Scientist: The target is a 4'-phosphopantetheinyl transferase superfamily protein from Psychroflexus.

Its sequence: MLGNDIVDLTEAKKQSNIFRPRYFDKTLTASEQYIVQQSVNPELCFWKIWTCKEAVYKSAQREFGFKSFYNPLQFNIECLKEFQAKVCYNYNIYNVDIEINNNFIYSFTSNDFKTDYCILSSQFSVLQQISTKFNQPISLNKNENGLPYLKLLSHDKICSITHHGAYFAIQYLC

The starting nanobody: DVQLQASGGGSVQAGGSLRLSCVASQNVDDFFLLGWYRQVPGSQRERVALIIGDVIEIAGSVEGRFTISRDNAKNSIYLQMNNLKPEDSAVYYCRAVDINFYWGQGTQVTVSS

Folding the sequences together gives this model.
Amino acid sequence: MLGNDIVDLTEAKKQSNIFRPRYFDKTLTASEQYIVQQSVNPELCFWKIWTCKEAVYKSAQREFGFKSFYNPLQFNIECLKEFQAKVCYNYNIYNVDIEINNNFIYSFTSNDFKTDYCILSSQFSVLQQISTKFNQPISLNKNENGLPYLKLLSHDKICSITHHGAYFAIQYLC
Amino acid sequence: DVQLQASGGGSVQAGGSLRLSCVASQNVDDFFLLGWYRQVPGSQRERVALIIGDVIEIAGSVEGRFTISRDNAKNSIYLQMNNLKPEDSAVYYCRAVDINFYWGQGTQVTVSS
């Protein structure tokens, strides 16, 4: 399904000390803690893992329709590359693409079916750009389970939304 | 409201075959995701076989043994299960997803050794 997560790297540095021991134990599996410790940039590696697992959580939530709170320890990185990851949840493997620059990390589920995304400073700006792409008005709605979708005059489209610091992003069906 | 009615479960010996059916109350082309999940007691539902848009995904544990198909004229999807193993024993659920989510009633599959 669809799932994404963005972390504003400047804002993340202001907001938390991720290297507290109890924080790692609550958020990372033992193998993931080892990956972070062996990394050239442990803070960046942590946020790569965090965003990948959040993206997969949102994808799984839409797929299975569960309402339980997010437990990061139920998700495990099986493979972490510079711009890609594989995450395991409930014996299912999810592929994740990662966009990284000096400003943010953006992780989103990759699929054989076509999706696109838009990252800008606000919900209004993102919806305006997507509206231009589809050449029609678009609004952001939630279904009966509180999950986001794009309402179009044509066919409505499932989406995933994320925002942090200066960034707002939507991943959506093409 | 969409209704999904699953059927075709039963008991079979290992190596046998079953065909599951799921009938929808509307056109099955209206859904982004259609397919089959299964559940053993105490576990979460797991993917078995899915049609997502025009893409078919089959779980590795059943690849080469199970086939999913769609019949739009009958508003139905099917799961053909060949060379069944005891570990395939579960309640099988059909699933439909577009903006909203729909589960069918389960149908029990029991494979004896």

All structures and effects on binding here are computed predictions, with no experiment behind them.

Numbering each chain sequentially, the first step is p.Phe101Arg in the binder's CDR3. How does it fare?

Colleague: It comes out far behind the starting design in the prediction. Phe101 rests against target Arg62, Asn145 and Leu147, whereas the arginine variant cannot be placed reliably. A positive charge near target Arg62 may be unwelcome. The starting design remains our template, the best so far.

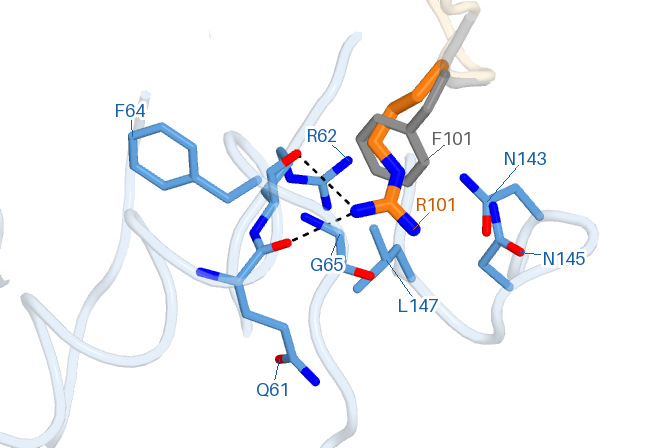
The p.Phe101Arg site, with the old side chain gray, the new one orange, and target residues including Arg62, Asn145 and Leu147 blue. Only one of the repeated predictions is pictured each time, with dashes for its possible hydrogen bonds; the text goes by what most predictions agree on, which may be fewer bonds.

Scientist: What about p.Val55Phe in CDR2?

Colleague: It comes out level, so valine stays. Valine touches target Asp112, and the larger ring also reaches target Phe113, but that added contact brings no predicted benefit.

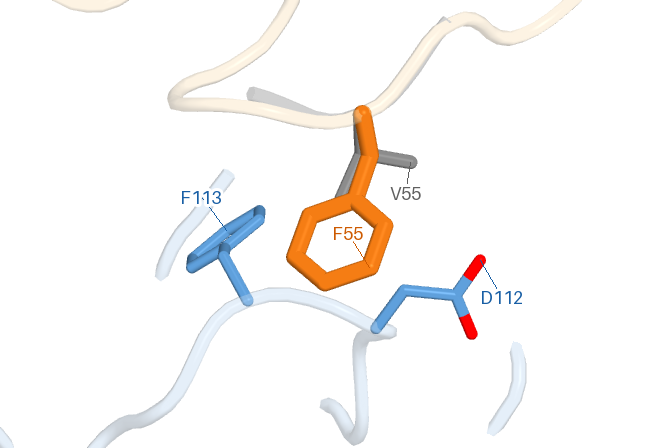
Mutation p.Val55Phe beside target Asp112 and Phe113.

Scientist: And p.Phe32Leu in CDR1, with p.Asn100Thr and p.Phe101Asn in CDR3?

Colleague: That falls far behind. In the template, Phe32 lies against a hydrophobic patch of target Met1, Phe113, Ile158 and Leu173, while Asn100 only grazes the target. With both aromatic rings replaced, no dependable arrangement emerges, and no single mutation can be blamed.

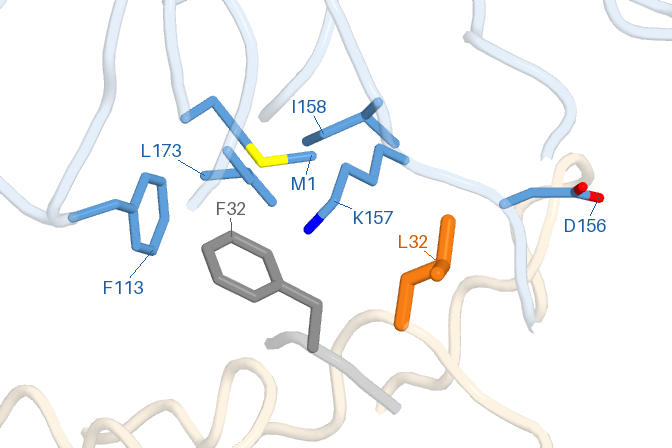
Mutation p.Phe32Leu among target Met1, Phe113, Ile158 and Leu173.

Scientist: What does p.Val97Ile in CDR3 do?

Colleague: It comes out ahead in the prediction and becomes the template. Valine hardly reaches target Met1, while isoleucine sits against both Met1 and Glu63. Its extra carbon probably fills a small gap.

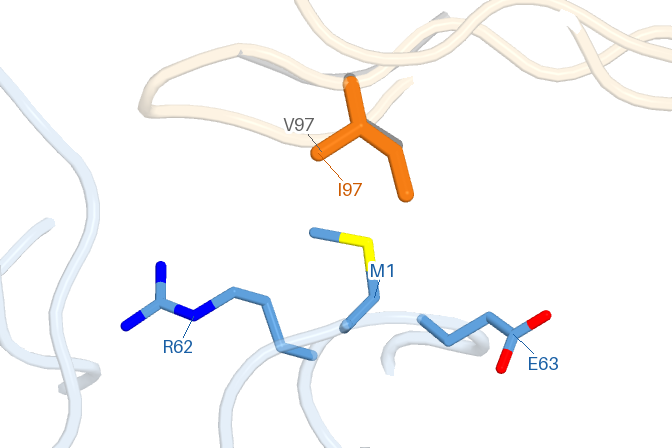
Mutation p.Val97Ile near target Met1, Arg62 and Glu63.

Scientist: Next is p.Val55His in CDR2, with p.Arg95Lys and p.Asn100Arg in CDR3.

Colleague: This step lands behind. His55 and Arg100 preserve the contacts with target Asp112 and Glu144, respectively. However, Lys95 loses arginine's hydrogen bond to the backbone of target Glu63, and binder Ile97 also loses contact with that residue. Lysine's shorter reach is a plausible cause, though it is not isolated here.

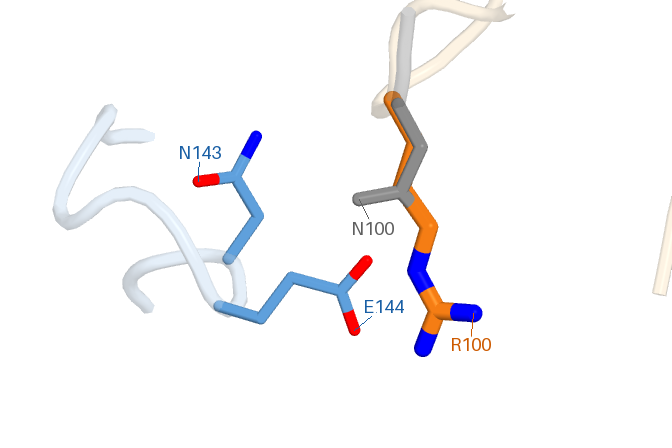
Mutation p.Asn100Arg beside target Asn143 and Glu144.

Scientist: How about p.Phe32Tyr, p.Ile97Val and p.Phe101Trp together?

Colleague: The prediction puts them behind. Tyr32 hydrogen-bonds to target His155 and the Asp156 backbone, but leaves Met1 and Phe113. Trp101 trades target Arg62 for Gly65, and Val97 gives up isoleucine's closer packing. That reversal likely contributes, given the earlier comparison at position 97.

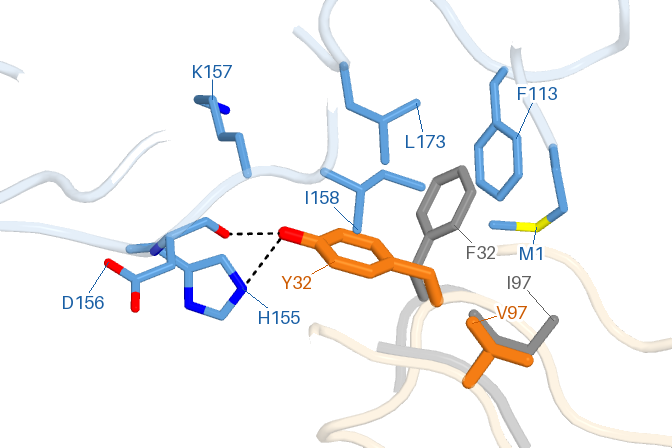
Mutations p.Phe32Tyr and p.Ile97Val with target Met1, Phe113, His155 and Asp156.

Scientist: What happens with p.Glu57Lys in CDR2?

Colleague: It roughly ties with the template and is not kept. Glutamate places a negative charge near target Asp112, and lysine turns that pairing into a salt bridge. The chemistry looks favorable, so the contacts don't explain the tie.

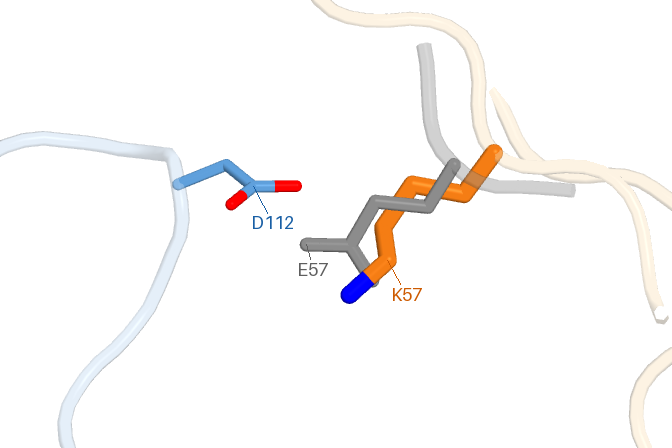
Mutation p.Glu57Lys beside target Asp112.

Scientist: And p.Glu57Lys combined with p.Phe32Val and p.Phe101Ser?

Colleague: That comes out far ahead, and all three enter the template. Lys57 lies against target Asp112 and forms the salt bridge, while binder Val55 loses its contact there. Val32 keeps target Phe113 and Leu173 but releases Met1 and Ile158, and Ser101 merely brushes target Asn145.

Since lysine alone makes no difference, the gain seems to need at least one of the smaller side chains. They may let the loops settle more comfortably, but the contacts don't establish that.

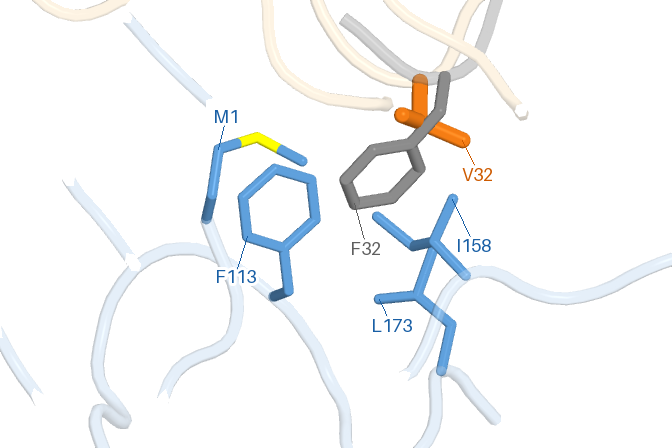
Mutation p.Phe32Val among target Met1, Phe113, Ile158 and Leu173.

Scientist: Now take p.Asp30Pro in CDR1, with p.Asp54Gly and p.Val55Met in CDR2.

Colleague: The design drops far behind. Binder positions 30 and 54 have no lasting target contact before or after. Met55 reaches target Asp112 and binder Asp29 gains a hydrogen bond to target His155, but Val32 comes away from target Phe113 and Leu173. Proline restricts the backbone and may reshape CDR1.

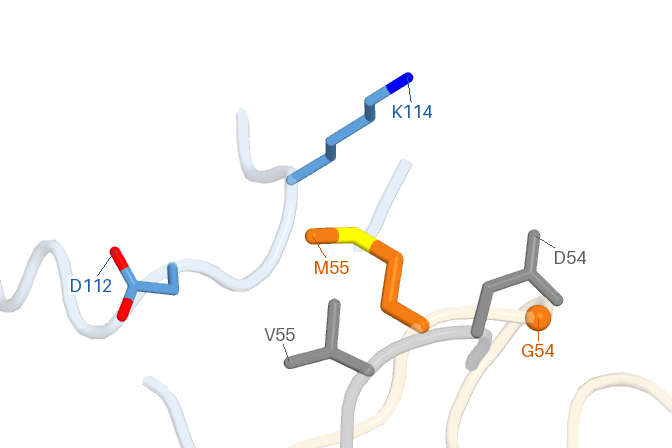
Mutations p.Val55Met and p.Asp54Gly with target Asp112 and Lys114.

Scientist: What if p.Asp54Gly and p.Val55Met come with p.Asp29Ser in CDR1?

Colleague: This set finishes ahead and becomes the template. Neither Ser29 nor Gly54 holds a target contact, and Met55 only skims target Asn111 and Asp112. Binder Lys57 gains a hydrogen bond to the target's Asn111 backbone, although its packing against Asp112 goes, as does that of binder Val32 on target Leu173 and binder Gln44 on target Asn90.

The benefit may be indirect, through loop shape or reduced negative charge. Because the previous step shares both CDR2 mutations, the contrast between them lies in CDR1.

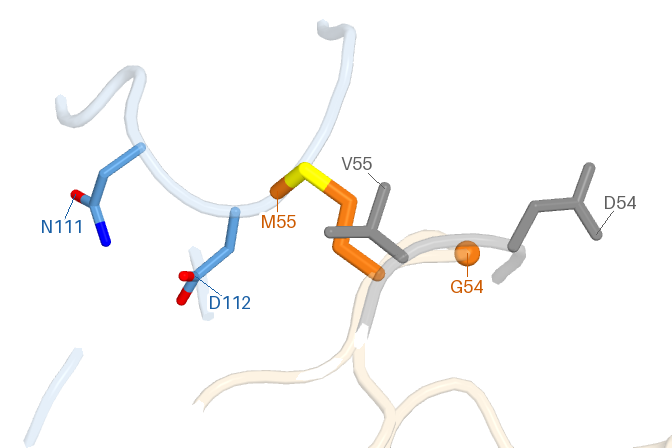
Mutations p.Val55Met and p.Asp54Gly with target Asn111 and Asp112.

Scientist: How does p.Gly53Trp in CDR2 compare?

Colleague: It trails the template. Glycine scarcely meets the target, while tryptophan covers target Phe113 and Leu173. Meanwhile, binder Val32 loses target Phe113, binder Ile52 loses target Asp112, and Lys57 loses its bond to target Asn111. The bulky ring appears to displace its neighbors.

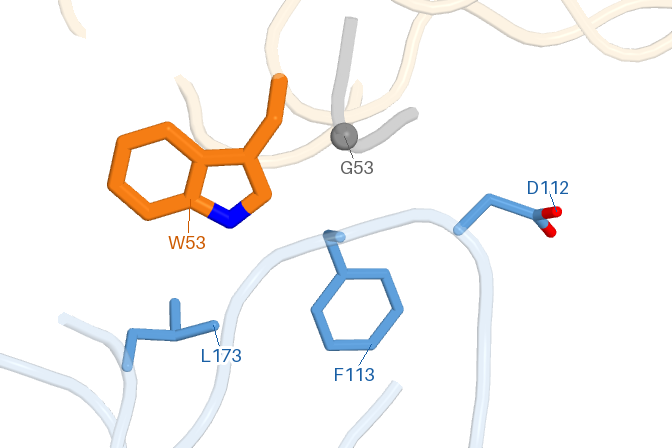
Mutation p.Gly53Trp near target Asp112, Phe113 and Leu173.

Scientist: What of p.Val32Ala in CDR1, plus p.Leu50Phe and p.Lys57Arg in CDR2?

Colleague: They come out behind. Ala32 still touches target Phe113, and Phe50, like leucine, hardly reaches target Glu63. Arg57 keeps the bond to target Asn111 but lacks the Asp112 salt bridge. That loss may matter, although the three effects cannot be separated.

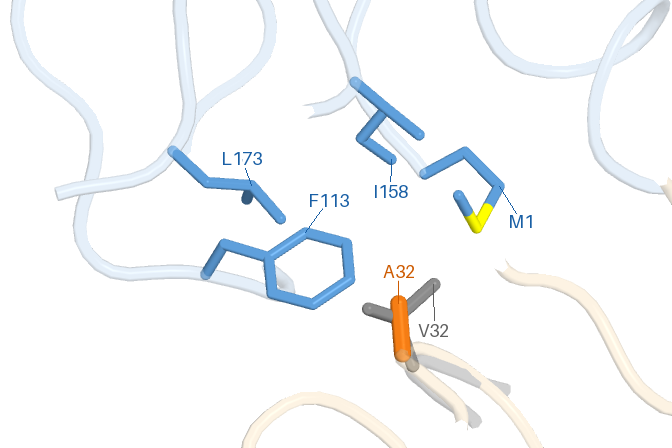
Mutation p.Val32Ala with target Met1, Phe113, Ile158 and Leu173.

Scientist: And p.Asp98Glu in CDR3?

Colleague: The prediction is essentially unchanged, so aspartate stays. Both acids only graze target Ile158, and the extra length finds no new partner.

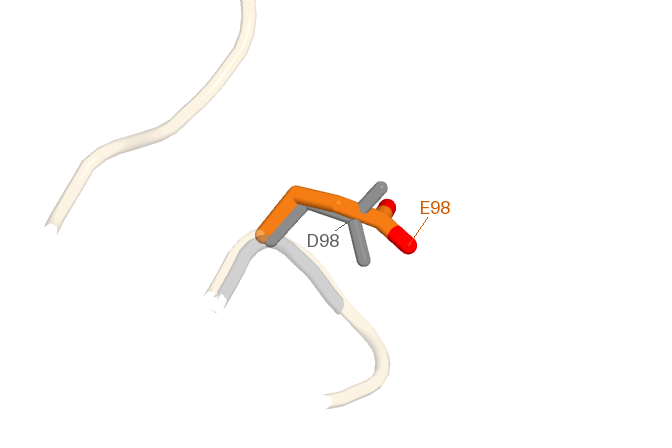
Mutation p.Asp98Glu, with no target residue close enough to draw.

Scientist: What follows from p.Arg95Val in CDR3?

Colleague: It comes out far behind. Arginine's hydrogen bond to the target's Glu63 backbone disappears, and valine makes no lasting contact in its place. Binder Lys57 also loses its bond to target Asn111, and added packing elsewhere doesn't compensate. Together with the lysine variant, this suggests that position 95 needs arginine's reach and hydrogen-bonding tip.

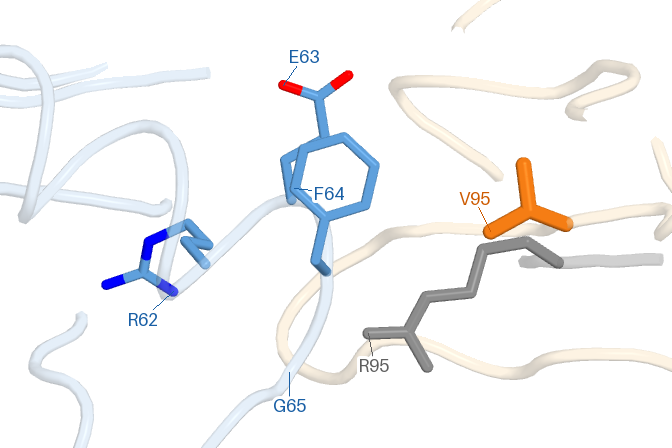
Mutation p.Arg95Val near target Arg62, Glu63, Phe64 and Gly65.

Scientist: How do p.Val32Phe, p.Gly54Asp and p.Met55Ser fare?

Colleague: They end up behind in the prediction. Phe32 adds target Met1 and Leu173 to its Phe113 contact, while Asp54 and Ser55 make little or no contact. Binder Leu33, Ile52 and Lys57 lose their respective contacts with target Met1, Asp112 and Asn111. Crowding could again be responsible, though the CDR2 mutations may contribute.

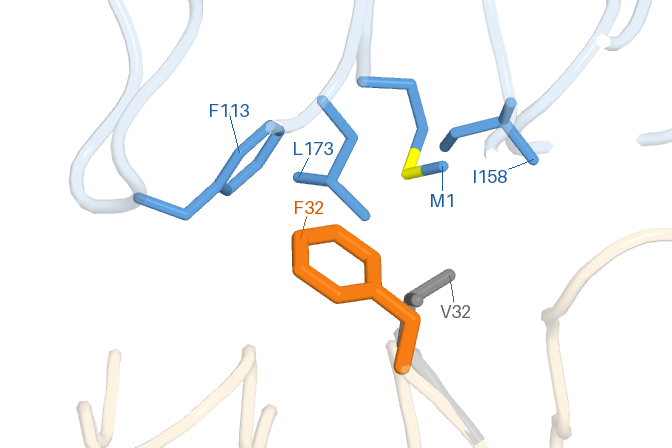
Mutation p.Val32Phe among target Met1, Phe113, Ile158 and Leu173.

Scientist: And p.Ile97Leu, p.Asp98Ile and p.Ser101Glu, all in CDR3?

Colleague: That step falls far behind. The template has Ile97 against target Met1 and Glu63, with Asp98 and Ser101 at the fringe of the interface. The variant has no trustworthy placement, so contacts cannot show which mutation is responsible.

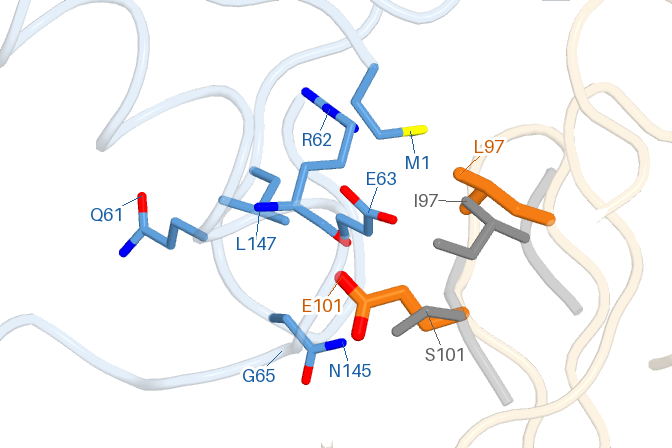
Mutations p.Ile97Leu and p.Ser101Glu with target Met1, Arg62, Glu63 and Asn145.

Scientist: Which design is best overall?

Colleague: The template carrying p.Asp29Ser, p.Phe32Val, p.Asp54Gly, p.Val55Met, p.Glu57Lys, p.Val97Ile and p.Phe101Ser. It comes out far ahead of the start in the prediction, with a confidently modeled interface.

Its sequence: DVQLQASGGGSVQAGGSLRLSCVASQNVSDFVLLGWYRQVPGSQRERVALIIGGMIKIAGSVEGRFTISRDNAKNSIYLQMNNLKPEDSAVYYCRAIDINSYWGQGTQVTVSS

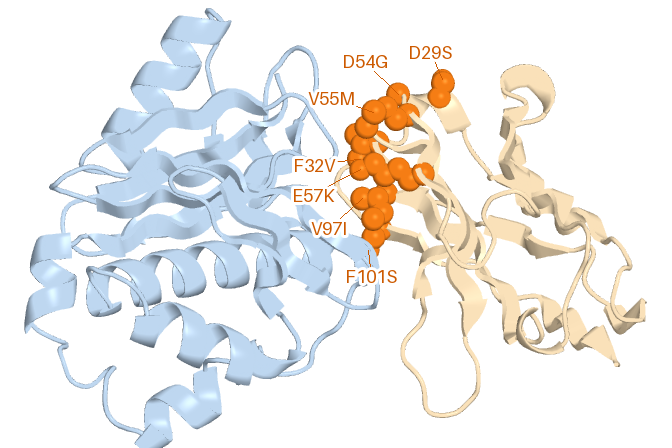
The final complex, with the target pale blue, the binder pale orange, and side chains that differ from the start as orange spheres.

Scientist: What does this target want from a binder?

Colleague: The predictions favor surrounding target Glu63, with binder Arg95 bonding to its backbone and Ile97 packing against it and target Met1. Single mutations support both choices. In the binder's framework, Tyr37 adds a hydrogen bond and Arg47 a salt bridge to that glutamate, while Gln44 and Arg45 bond to target Tyr89 and Asn90. Binder Ile99 packs against target Tyr149 and Ile158. No step varies those five.

Near target Phe113, the favored design uses a modest hydrophobic side chain, Val32, with Lys57 engaging target Asn111 and Asp112. Small, polar Ser101 accompanies them, and support for these three comes only as a combination.

The predictions disfavor shortening Arg95, tryptophan at binder position 53, arginine at 101 and, less certainly, proline at 30. Extra contacts from a larger side chain seem to be worth little when its neighbors lose theirs.